# Designing an antibody against a DUF1330 domain protein

The target is a DUF1330 domain-containing protein from Actinomycetota.

Target sequence: MTAYVISDVVGLDPELIAQYRTLARASIQRYDGQYLTNVGNTIDHVEGDWQPANIVLLSFPSMKRAREWYTSQEYAPALVVRRTALRRSLIFVAGADES

Starting antibody Fv: VH: EVQLQESGPSLVKPSQTLSLTCSVTGDSVSSGLWSWIRKFPGNKLEYMGYIRSSGSTDYHPSLKSRISITRDTSKNQYYLQLNSVTTEDTATYYCARFSGDYWGQGTSVTVSS VL: DIVLTQSPATLSVTPGDSVSLSCRASQSIIIALHWYQQKSHESPRLLIKYATTLESGIPSRFSGSGSGTDFTLSINSVETEDFGMYFCQQDLSDPLTFGGGTKLEIK

A model of the two together, with the target as the first chain:
Amino acid sequence: MTAYVISDVVGLDPELIAQYRTLARASIQRYDGQYLTNVGNTIDHVEGDWQPANIVLLSFPSMKRAREWYTSQEYAPALVVRRTALRRSLIFVAGADES
Amino acid sequence: EVQLQESGPSLVKPSQTLSLTCSVTGDSVSSGLWSWIRKFPGNKLEYMGYIRSSGSTDYHPSLKSRISITRDTSKNQYYLQLNSVTTEDTATYYCARFSGDYWGQGTSVTVSS
Amino acid sequence: DIVLTQSPATLSVTPGDSVSLSCRASQSIIIALHWYQQKSHESPRLLIKYATTLESGIPSRFSGSGSGTDFTLSINSVETEDFGMYFCQQDLSDPLTFGGGTKLEIK
């Protein structure tokens, strides 16, 4: 069952964000993740109070694989940089898809 | 070679403001992260906060109401200001580049009457 | 806050002995654990980053192991220059925290 990782991001430092993105991308690829949307893509605020400026959406082959990525040694250096580079809300969502 | 050097007073009275300077050579304070750490009597280390290349800061929650970290990129220096000090602020203060690969030699500050 | 507990508080050894210093985290920090040495009247010196990676210029008798919550700094054949304080530090989660230290002293 495909898993989705959704992140609402506020950047704190462009230099640190660039470092984070490089480290994060490598770790995501290592765990078979894919970017479905990223910072800078169009967001239409259709209704409701939630007004995100930046959304990152990833897919992973499963919730298990997404959790393995998040707690992995490969992602850990990215998490260290992320702590200083940006603030985010991050959730993992199980997909409804049946391959 | 990156070098950091702390300077400032060694004695500060309670309720006053502690002001320290970190002078940096071999790197620019306008890039990266620049931090202040202190070591209390009894060997307890506390990470106080840092300043980013963007100029924004993060502080230890227990210090947030009375700490300020600033910089002067033209002098290649960054600063610690700690307001309303008490004897519990007696410590050795270090400036350091984030991830801890370069530290200053430390400056001992005593807070007493 | 993530608490780092170092044990033992003091190790008394003879030069040539091999030793292990423990650091335990109150919750998983994956590999975001770094080791520092501080000799008397000196600033801290980074020895090991990310649990196992030896910093440039650090003698190979130092090594690190562990992940998650349990970490070890090992010194193979302690030399007289190795006596002093050893601290672990985590930077996965705010606030950044240090362990209480282990004093390595001559027996």

All structures and binding outcomes here are computer predictions, not measurements. Antibody residues carry H: (heavy) or L: (light) and are numbered sequentially along each chain; unprefixed residues are the target's.

## Around R83 and T84

Trial 1. Is binding preserved in the H:Y50→S/H:S56→T/L:D94→A variant? H:Y50 rests against T84, H:S56 grazes L12, and L:D94 forms a salt bridge with R83.

Result: No, predicted binding is greatly reduced, and the starting design stays. The variant has no reliable modelled position. Losing an aromatic contact and a charge pair together may be responsible.

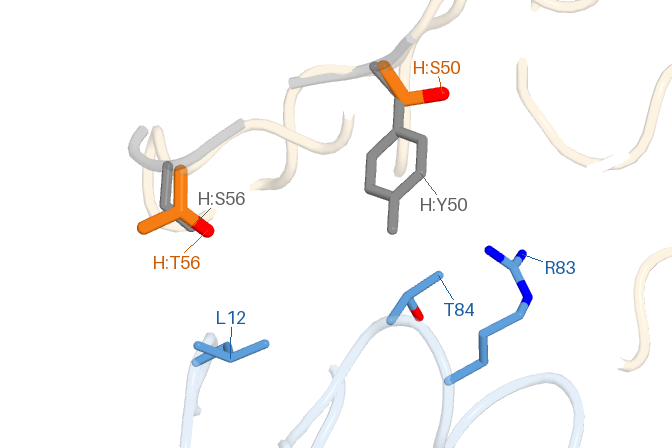
H:S56→T and H:Y50→S overlaid on the earlier pose near L12, R83 and T84, with old side chains gray, new ones orange and target residues blue. The close-ups each come from a single predicted structure, whose polar contacts are dashed; the text counts only contacts that most of the models share.

Trial 2. Would you expect H:S56→T/H:F98→Y/L:D91→F to help engagement? H:S56 and H:F98 brush L12 and R83 respectively, while L:D91 touches V80 and makes a backbone hydrogen bond with R83.

Result: No, it should hinder engagement severely. Placement becomes uncertain, perhaps because phenylalanine puts bulk where an acid sat beside positively charged R83.

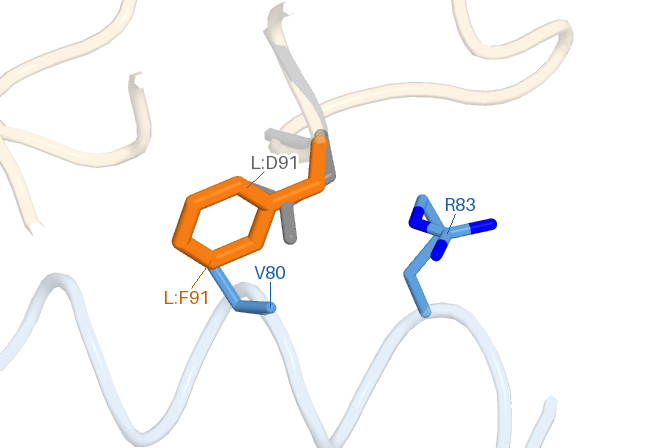
L:D91→F overlaid on the earlier pose near V80 and R83.

## The heavy-chain loops and L12 to L16

Trial 3. Does H:G32→Q/H:R52→H/L:L92→I give the target a stronger partner? The H:G32 backbone hydrogen-bonds to E15, and L:L92 touches L79. H:R52 lies along L12, D13 and L16 and hydrogen-bonds to the T84 backbone.

Result: No, a far weaker one is predicted, with no dependable pose. Histidine probably cannot span both patches as arginine does.

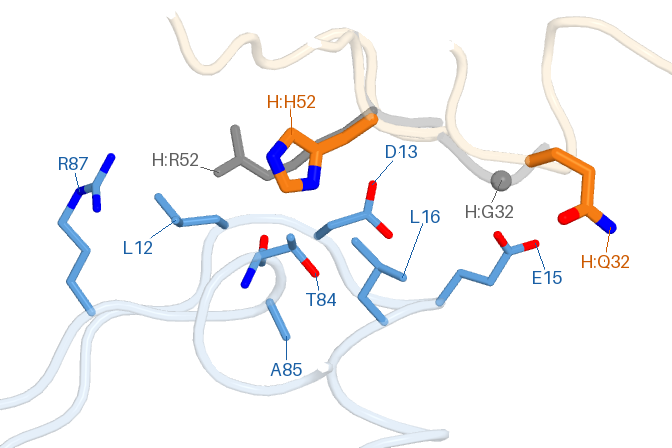
H:R52→H and H:G32→Q overlaid on the earlier pose near D13, E15, L16 and T84.

Trial 4. What happens to affinity with H:R52→N/H:F98→L/L:I30→L? H:R52 links L12, D13 and L16 to T84 but sits near like-charged R87. H:F98 skims R83, and L:I30 meets T71, Q73 and A76.

Result: Predicted affinity falls sharply, and the fit is unresolved. Any relief from repulsion may be outweighed by asparagine's short reach.

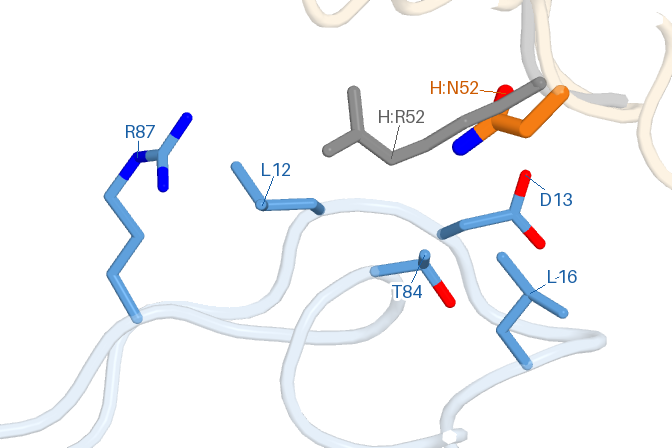
H:R52→N overlaid on the earlier pose near L12, D13, L16, T84 and R87.

Trial 5. Is binding preserved with H:S31→Y/H:G32→P/H:Y50→E? The first two positions, in CDR-H1, hydrogen-bond to E15, and H:Y50 contacts T84.

Result: No, modelled binding is much reduced and no clear arrangement emerges. Proline lacks a backbone NH to donate, while glutamate may cover T84 poorly.

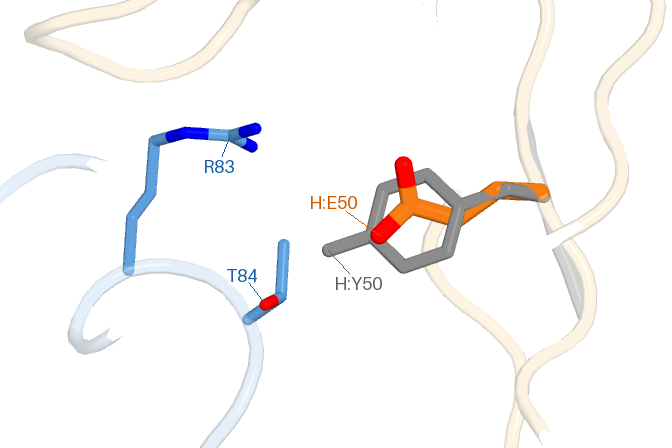
H:Y50→E overlaid on the earlier pose near R83 and T84.

Trial 6. Would you expect H:Y50→E/H:R52→M/L:L92→F to help? H:Y50 and H:R52 both reach T84, the arginine also touches L12, D13 and L16, and L:L92 leans on L79.

Result: No, it should be a major hindrance. The model cannot settle the complex. Methionine keeps much of arginine's length but lacks its hydrogen-bond donors, which may matter here.

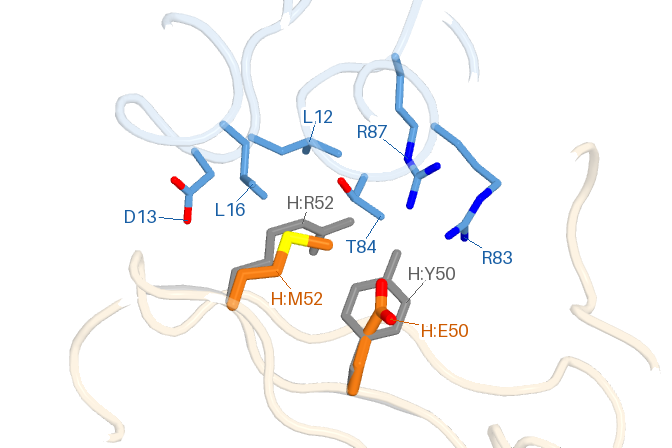
H:R52→M and H:Y50→E overlaid on the earlier pose near D13, L16, R83 and T84.

## Q73, A76 and the neighboring contacts

Trial 7. Does H:G100→P/L:I31→V/L:D94→T make a stronger partner? H:G100 has no consistent target contact, L:I31 sits against Q73 and A76, and L:D94 pairs with R83.

Result: No, a much weaker one is computed, without a trustworthy pose. Threonine cannot keep the salt bridge, and proline could distort CDR-H3.

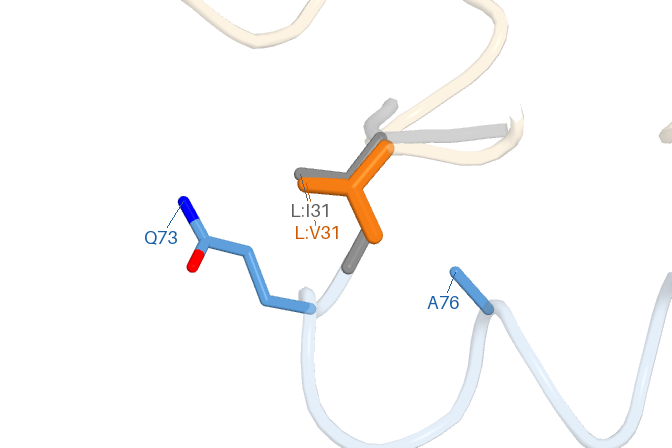
L:I31→V overlaid on the earlier pose near Q73 and A76.

Trial 8. What happens to affinity with H:S54→R/L:I31→A/L:L96→T? H:S54 hydrogen-bonds with D13 and the L12 backbone. L:I31 covers Q73 and A76, and L:L96 lies against R83.

Result: Predicted affinity drops steeply, leaving the docking uncertain. Arginine may crowd the D13 loop, while both light-chain substitutions shed nonpolar surface.

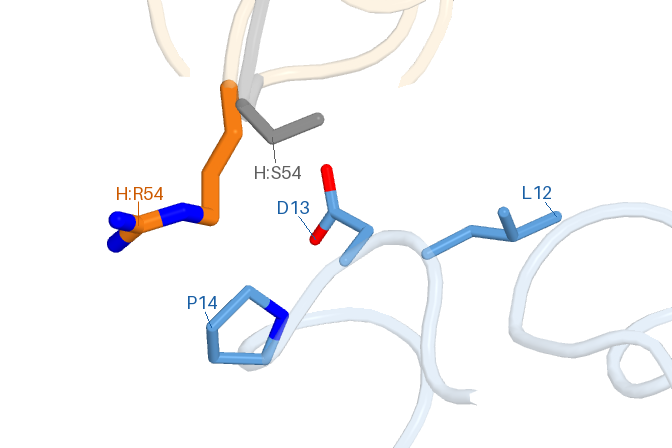
H:S54→R overlaid on the earlier pose near L12, D13 and P14.

Trial 9. Is binding preserved with H:R52→Y/H:S54→G/H:F98→P? H:R52 and H:S54 hold L12 and D13, H:R52 also reaches L16 and T84, and H:F98 only brushes R83.

Result: No, predicted binding is far poorer, with no convincing placement. Removing both CDR-H2 side chains plausibly undoes the polar network around D13.

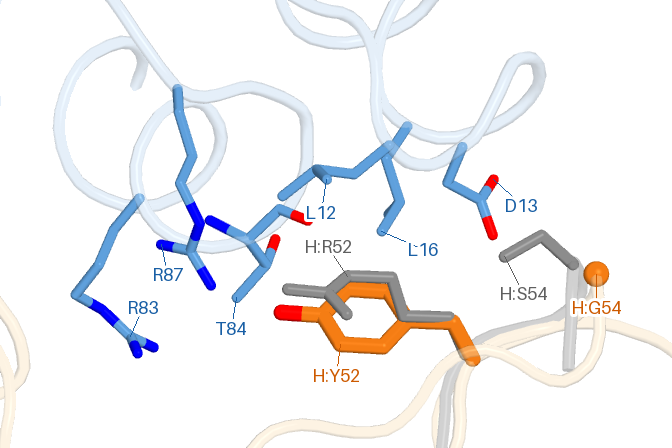
H:R52→Y and H:S54→G overlaid on the earlier pose near L12, D13, L16 and T84.

Trial 10. Would you expect L:I31→V/L:S93→K/L:D94→Y to aid engagement? L:I31 contacts Q73 and A76, L:S93 grazes R83, and L:D94 forms a salt bridge with it.

Result: No, engagement should suffer badly. The pose is unreliable, possibly because CDR-L3 loses a negative charge and gains a positive one beside R83.

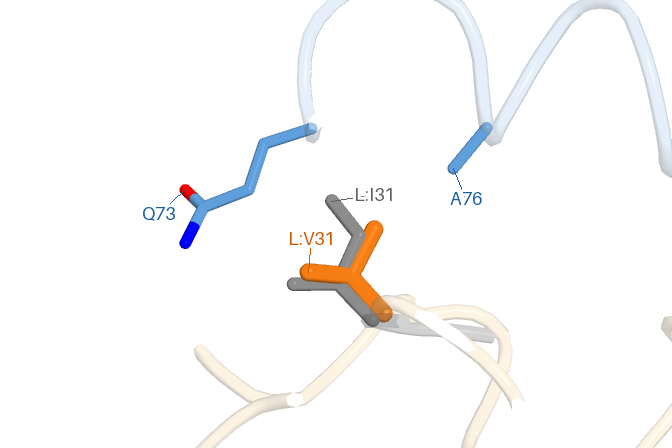
L:I31→V overlaid on the earlier pose near Q73 and A76.

## CDR-H1 and E15

Trial 11. Does H:S31→H/H:R52→G/L:Y50→R give a stronger partner? H:S31 hydrogen-bonds to E15, H:R52 stretches from the D13 loop to T84, and L:Y50 rests on P77.

Result: No, the predicted partner is far weaker and cannot be placed with confidence. Glycine likely leaves a gap, and P77 loses its aromatic neighbor.

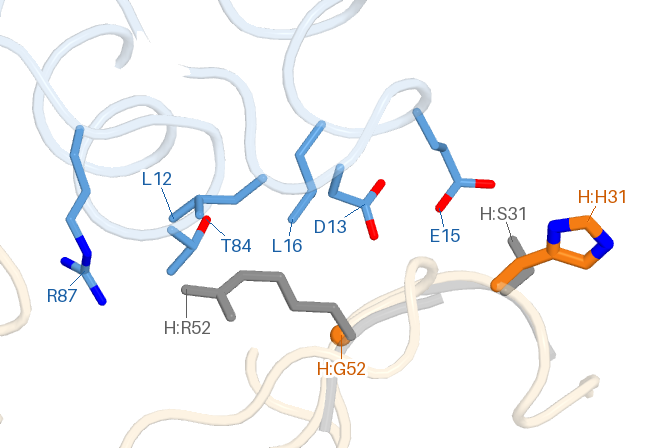
H:R52→G and H:S31→H overlaid on the earlier pose near D13, E15, L16 and T84.

Trial 12. What happens to affinity with H:S31→K/H:G32→Y/L:D94→Y? H:S31 and the H:G32 backbone hydrogen-bond to E15, and L:D94 pairs with R83.

Result: Modelled affinity falls a long way, and no firm pose appears. Lysine could complement E15, but perhaps not enough to offset a bulky glycine replacement and a lost salt bridge.

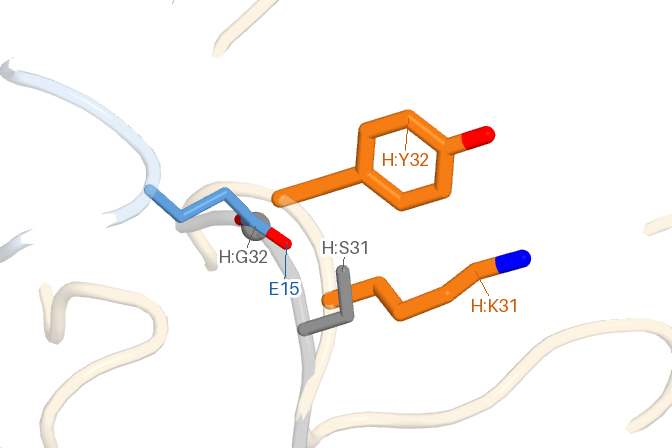
H:S31→K and H:G32→Y overlaid on the earlier pose near E15.

## Along the helix from A76 to T84

Trial 13. Is binding preserved with H:L33→T/H:S54→I/L:I30→V? H:L33 touches L16 and T84, H:S54 hydrogen-bonds to L12 and D13, and L:I30 meets T71, Q73 and A76.

Result: No, predicted binding is greatly reduced, and the geometry is in doubt. Isoleucine has no hydroxyl for D13, and threonine may be too polar beside L16.

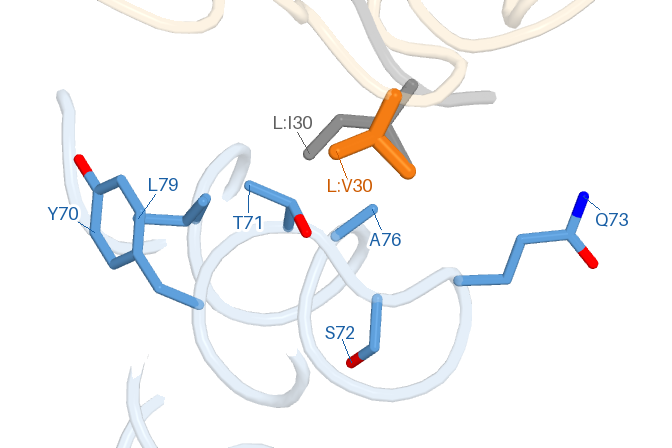
L:I30→V near Y70, T71, Q73 and A76.

Trial 14. Would you expect H:L33→V/H:S99→Y/L:A32→L to help? H:L33 contacts L16 and T84, H:S99 makes no lasting contact, and L:A32 just reaches V80.

Result: Yes, it should help, and this becomes the best design so far. H:V33 keeps L16, H:Y99 lies against V80 and V81, and L:L32 meets A76 and L79. The larger side chains probably cover an underused nonpolar face of the helix, though no single substitution can be credited.

Nearby, H:F98 settles against R83, H:S53 gains E15, and L:I30 trades Q73 and A76 for Y70. H:S54 loses its bond to L12.

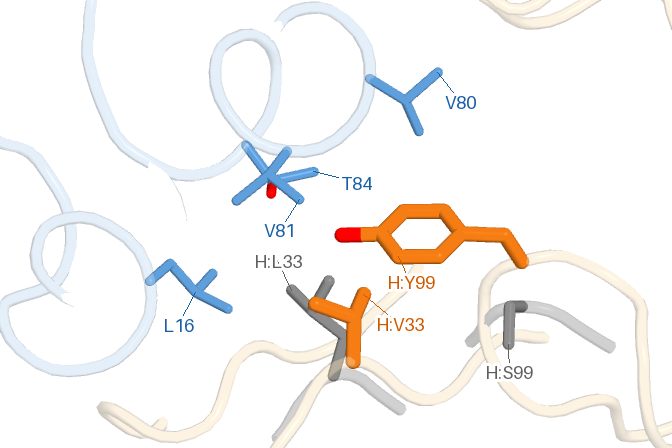
H:L33→V and H:S99→Y near L16, V80, V81 and T84.

Trial 15. Does H:F98→E/H:Y99→H/L:T52→N give a stronger partner than the best design so far? H:F98 now lies against R83 and T84, H:Y99 covers V80 and V81, and L:T52 hydrogen-bonds to Q73.

Result: Yes, a stronger partner is predicted, and these substitutions are carried forward too. H:E98 forms a salt bridge with R83, H:H99 keeps V80 but not V81, and L:N52 still bonds to Q73. L:L92 gains a backbone hydrogen bond with R82, while L:D91 loses its own with R83. The added charge pair is a plausible, though not isolated, cause.

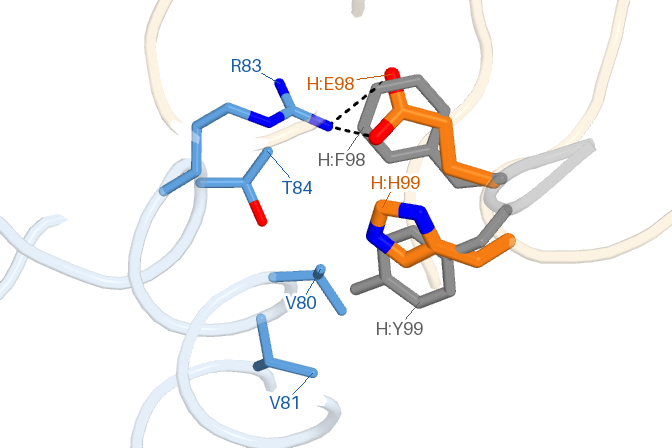
H:Y99→H and H:F98→E near V80, V81, R83 and T84.

## CDR-L3 and the edges of the R83 site

Trial 16. What happens to affinity with L:L92→A/L:S93→E/L:L96→F? L:L92 makes a backbone hydrogen bond with R82, L:S93 skims R83, and L:L96 presses against it.

Result: Predicted affinity falls heavily, so the trial 15 design stays. No credible pose emerges despite the extra acid. Phenylalanine might crowd R83, but the contacts do not establish a cause.

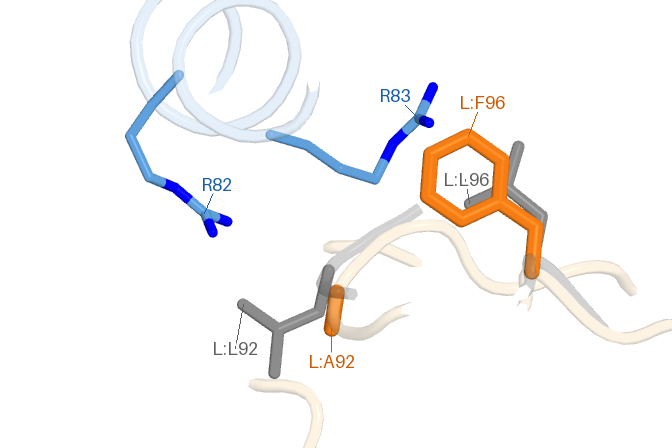
L:L92→A and L:L96→F overlaid on the earlier pose near R82 and R83.

Trial 17. Is binding preserved with H:S31→R/H:Y50→L/L:S93→A? H:S31 hydrogen-bonds to E15, H:Y50 touches T84, and L:S93 grazes R83.

Result: Yes, predicted binding is essentially preserved, but the substitutions are not kept. H:R31 rests against E15, H:L50 lightly touches R83 and T84, and L:A93 still grazes R83. These positions seem to allow some variation.

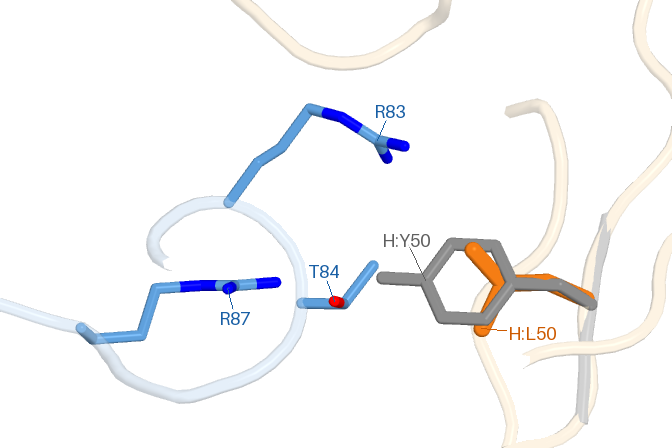
H:Y50→L near R83, T84 and R87.

## What this target wants

The best design overall comes from trial 15, and its predicted binding is far better than at the start.

Final sequence: VH: EVQLQESGPSLVKPSQTLSLTCSVTGDSVSSGVWSWIRKFPGNKLEYMGYIRSSGSTDYHPSLKSRISITRDTSKNQYYLQLNSVTTEDTATYYCAREHGDYWGQGTSVTVSS VL: DIVLTQSPATLSVTPGDSVSLSCRASQSIIILLHWYQQKSHESPRLLIKYANTLESGIPSRFSGSGSGTDFTLSINSVETEDFGMYFCQQDLSDPLTFGGGTKLEIK

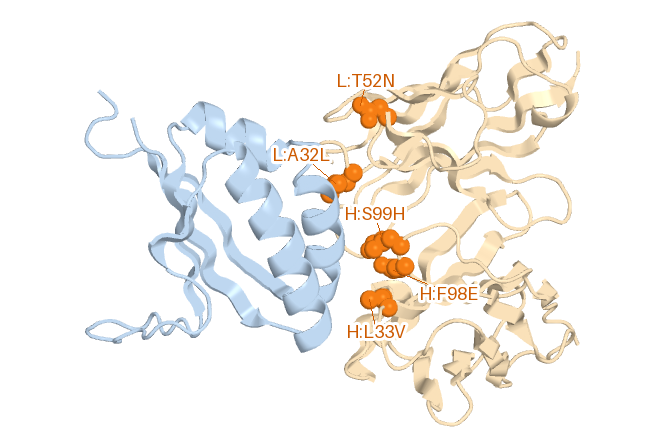
The final complex, with the target pale blue, the binder pale orange and side chains that differ from the start as orange spheres.

The predictions favor well-placed acids facing the target's arginines. H:E98, L:D91 and L:D94 pair with R83, while H:D58 and L:D94 pair with R87. They also favor covering the helix face at A76, P77, L79 and V80 with aliphatic or ring side chains, here L:I31, L:L32, L:Y50 and H:H99. Q73 takes hydrogen bonds from small polar residues, L:N52 and L:T53.

Across the site, the favored arrangement has serines at H:53 and H:54 bonding to D13, glycine at H:32 beside E15, a nonpolar H:V33 against L16, and the long H:R52 reaching from D13 to T84.

The predictions argue against replacing H:R52, H:S54, H:G32, L:I31, L:L96 or L:D94, since every variant that does so fares far worse. Each of those variants carries several substitutions, however, so the blame on any one position remains an inference.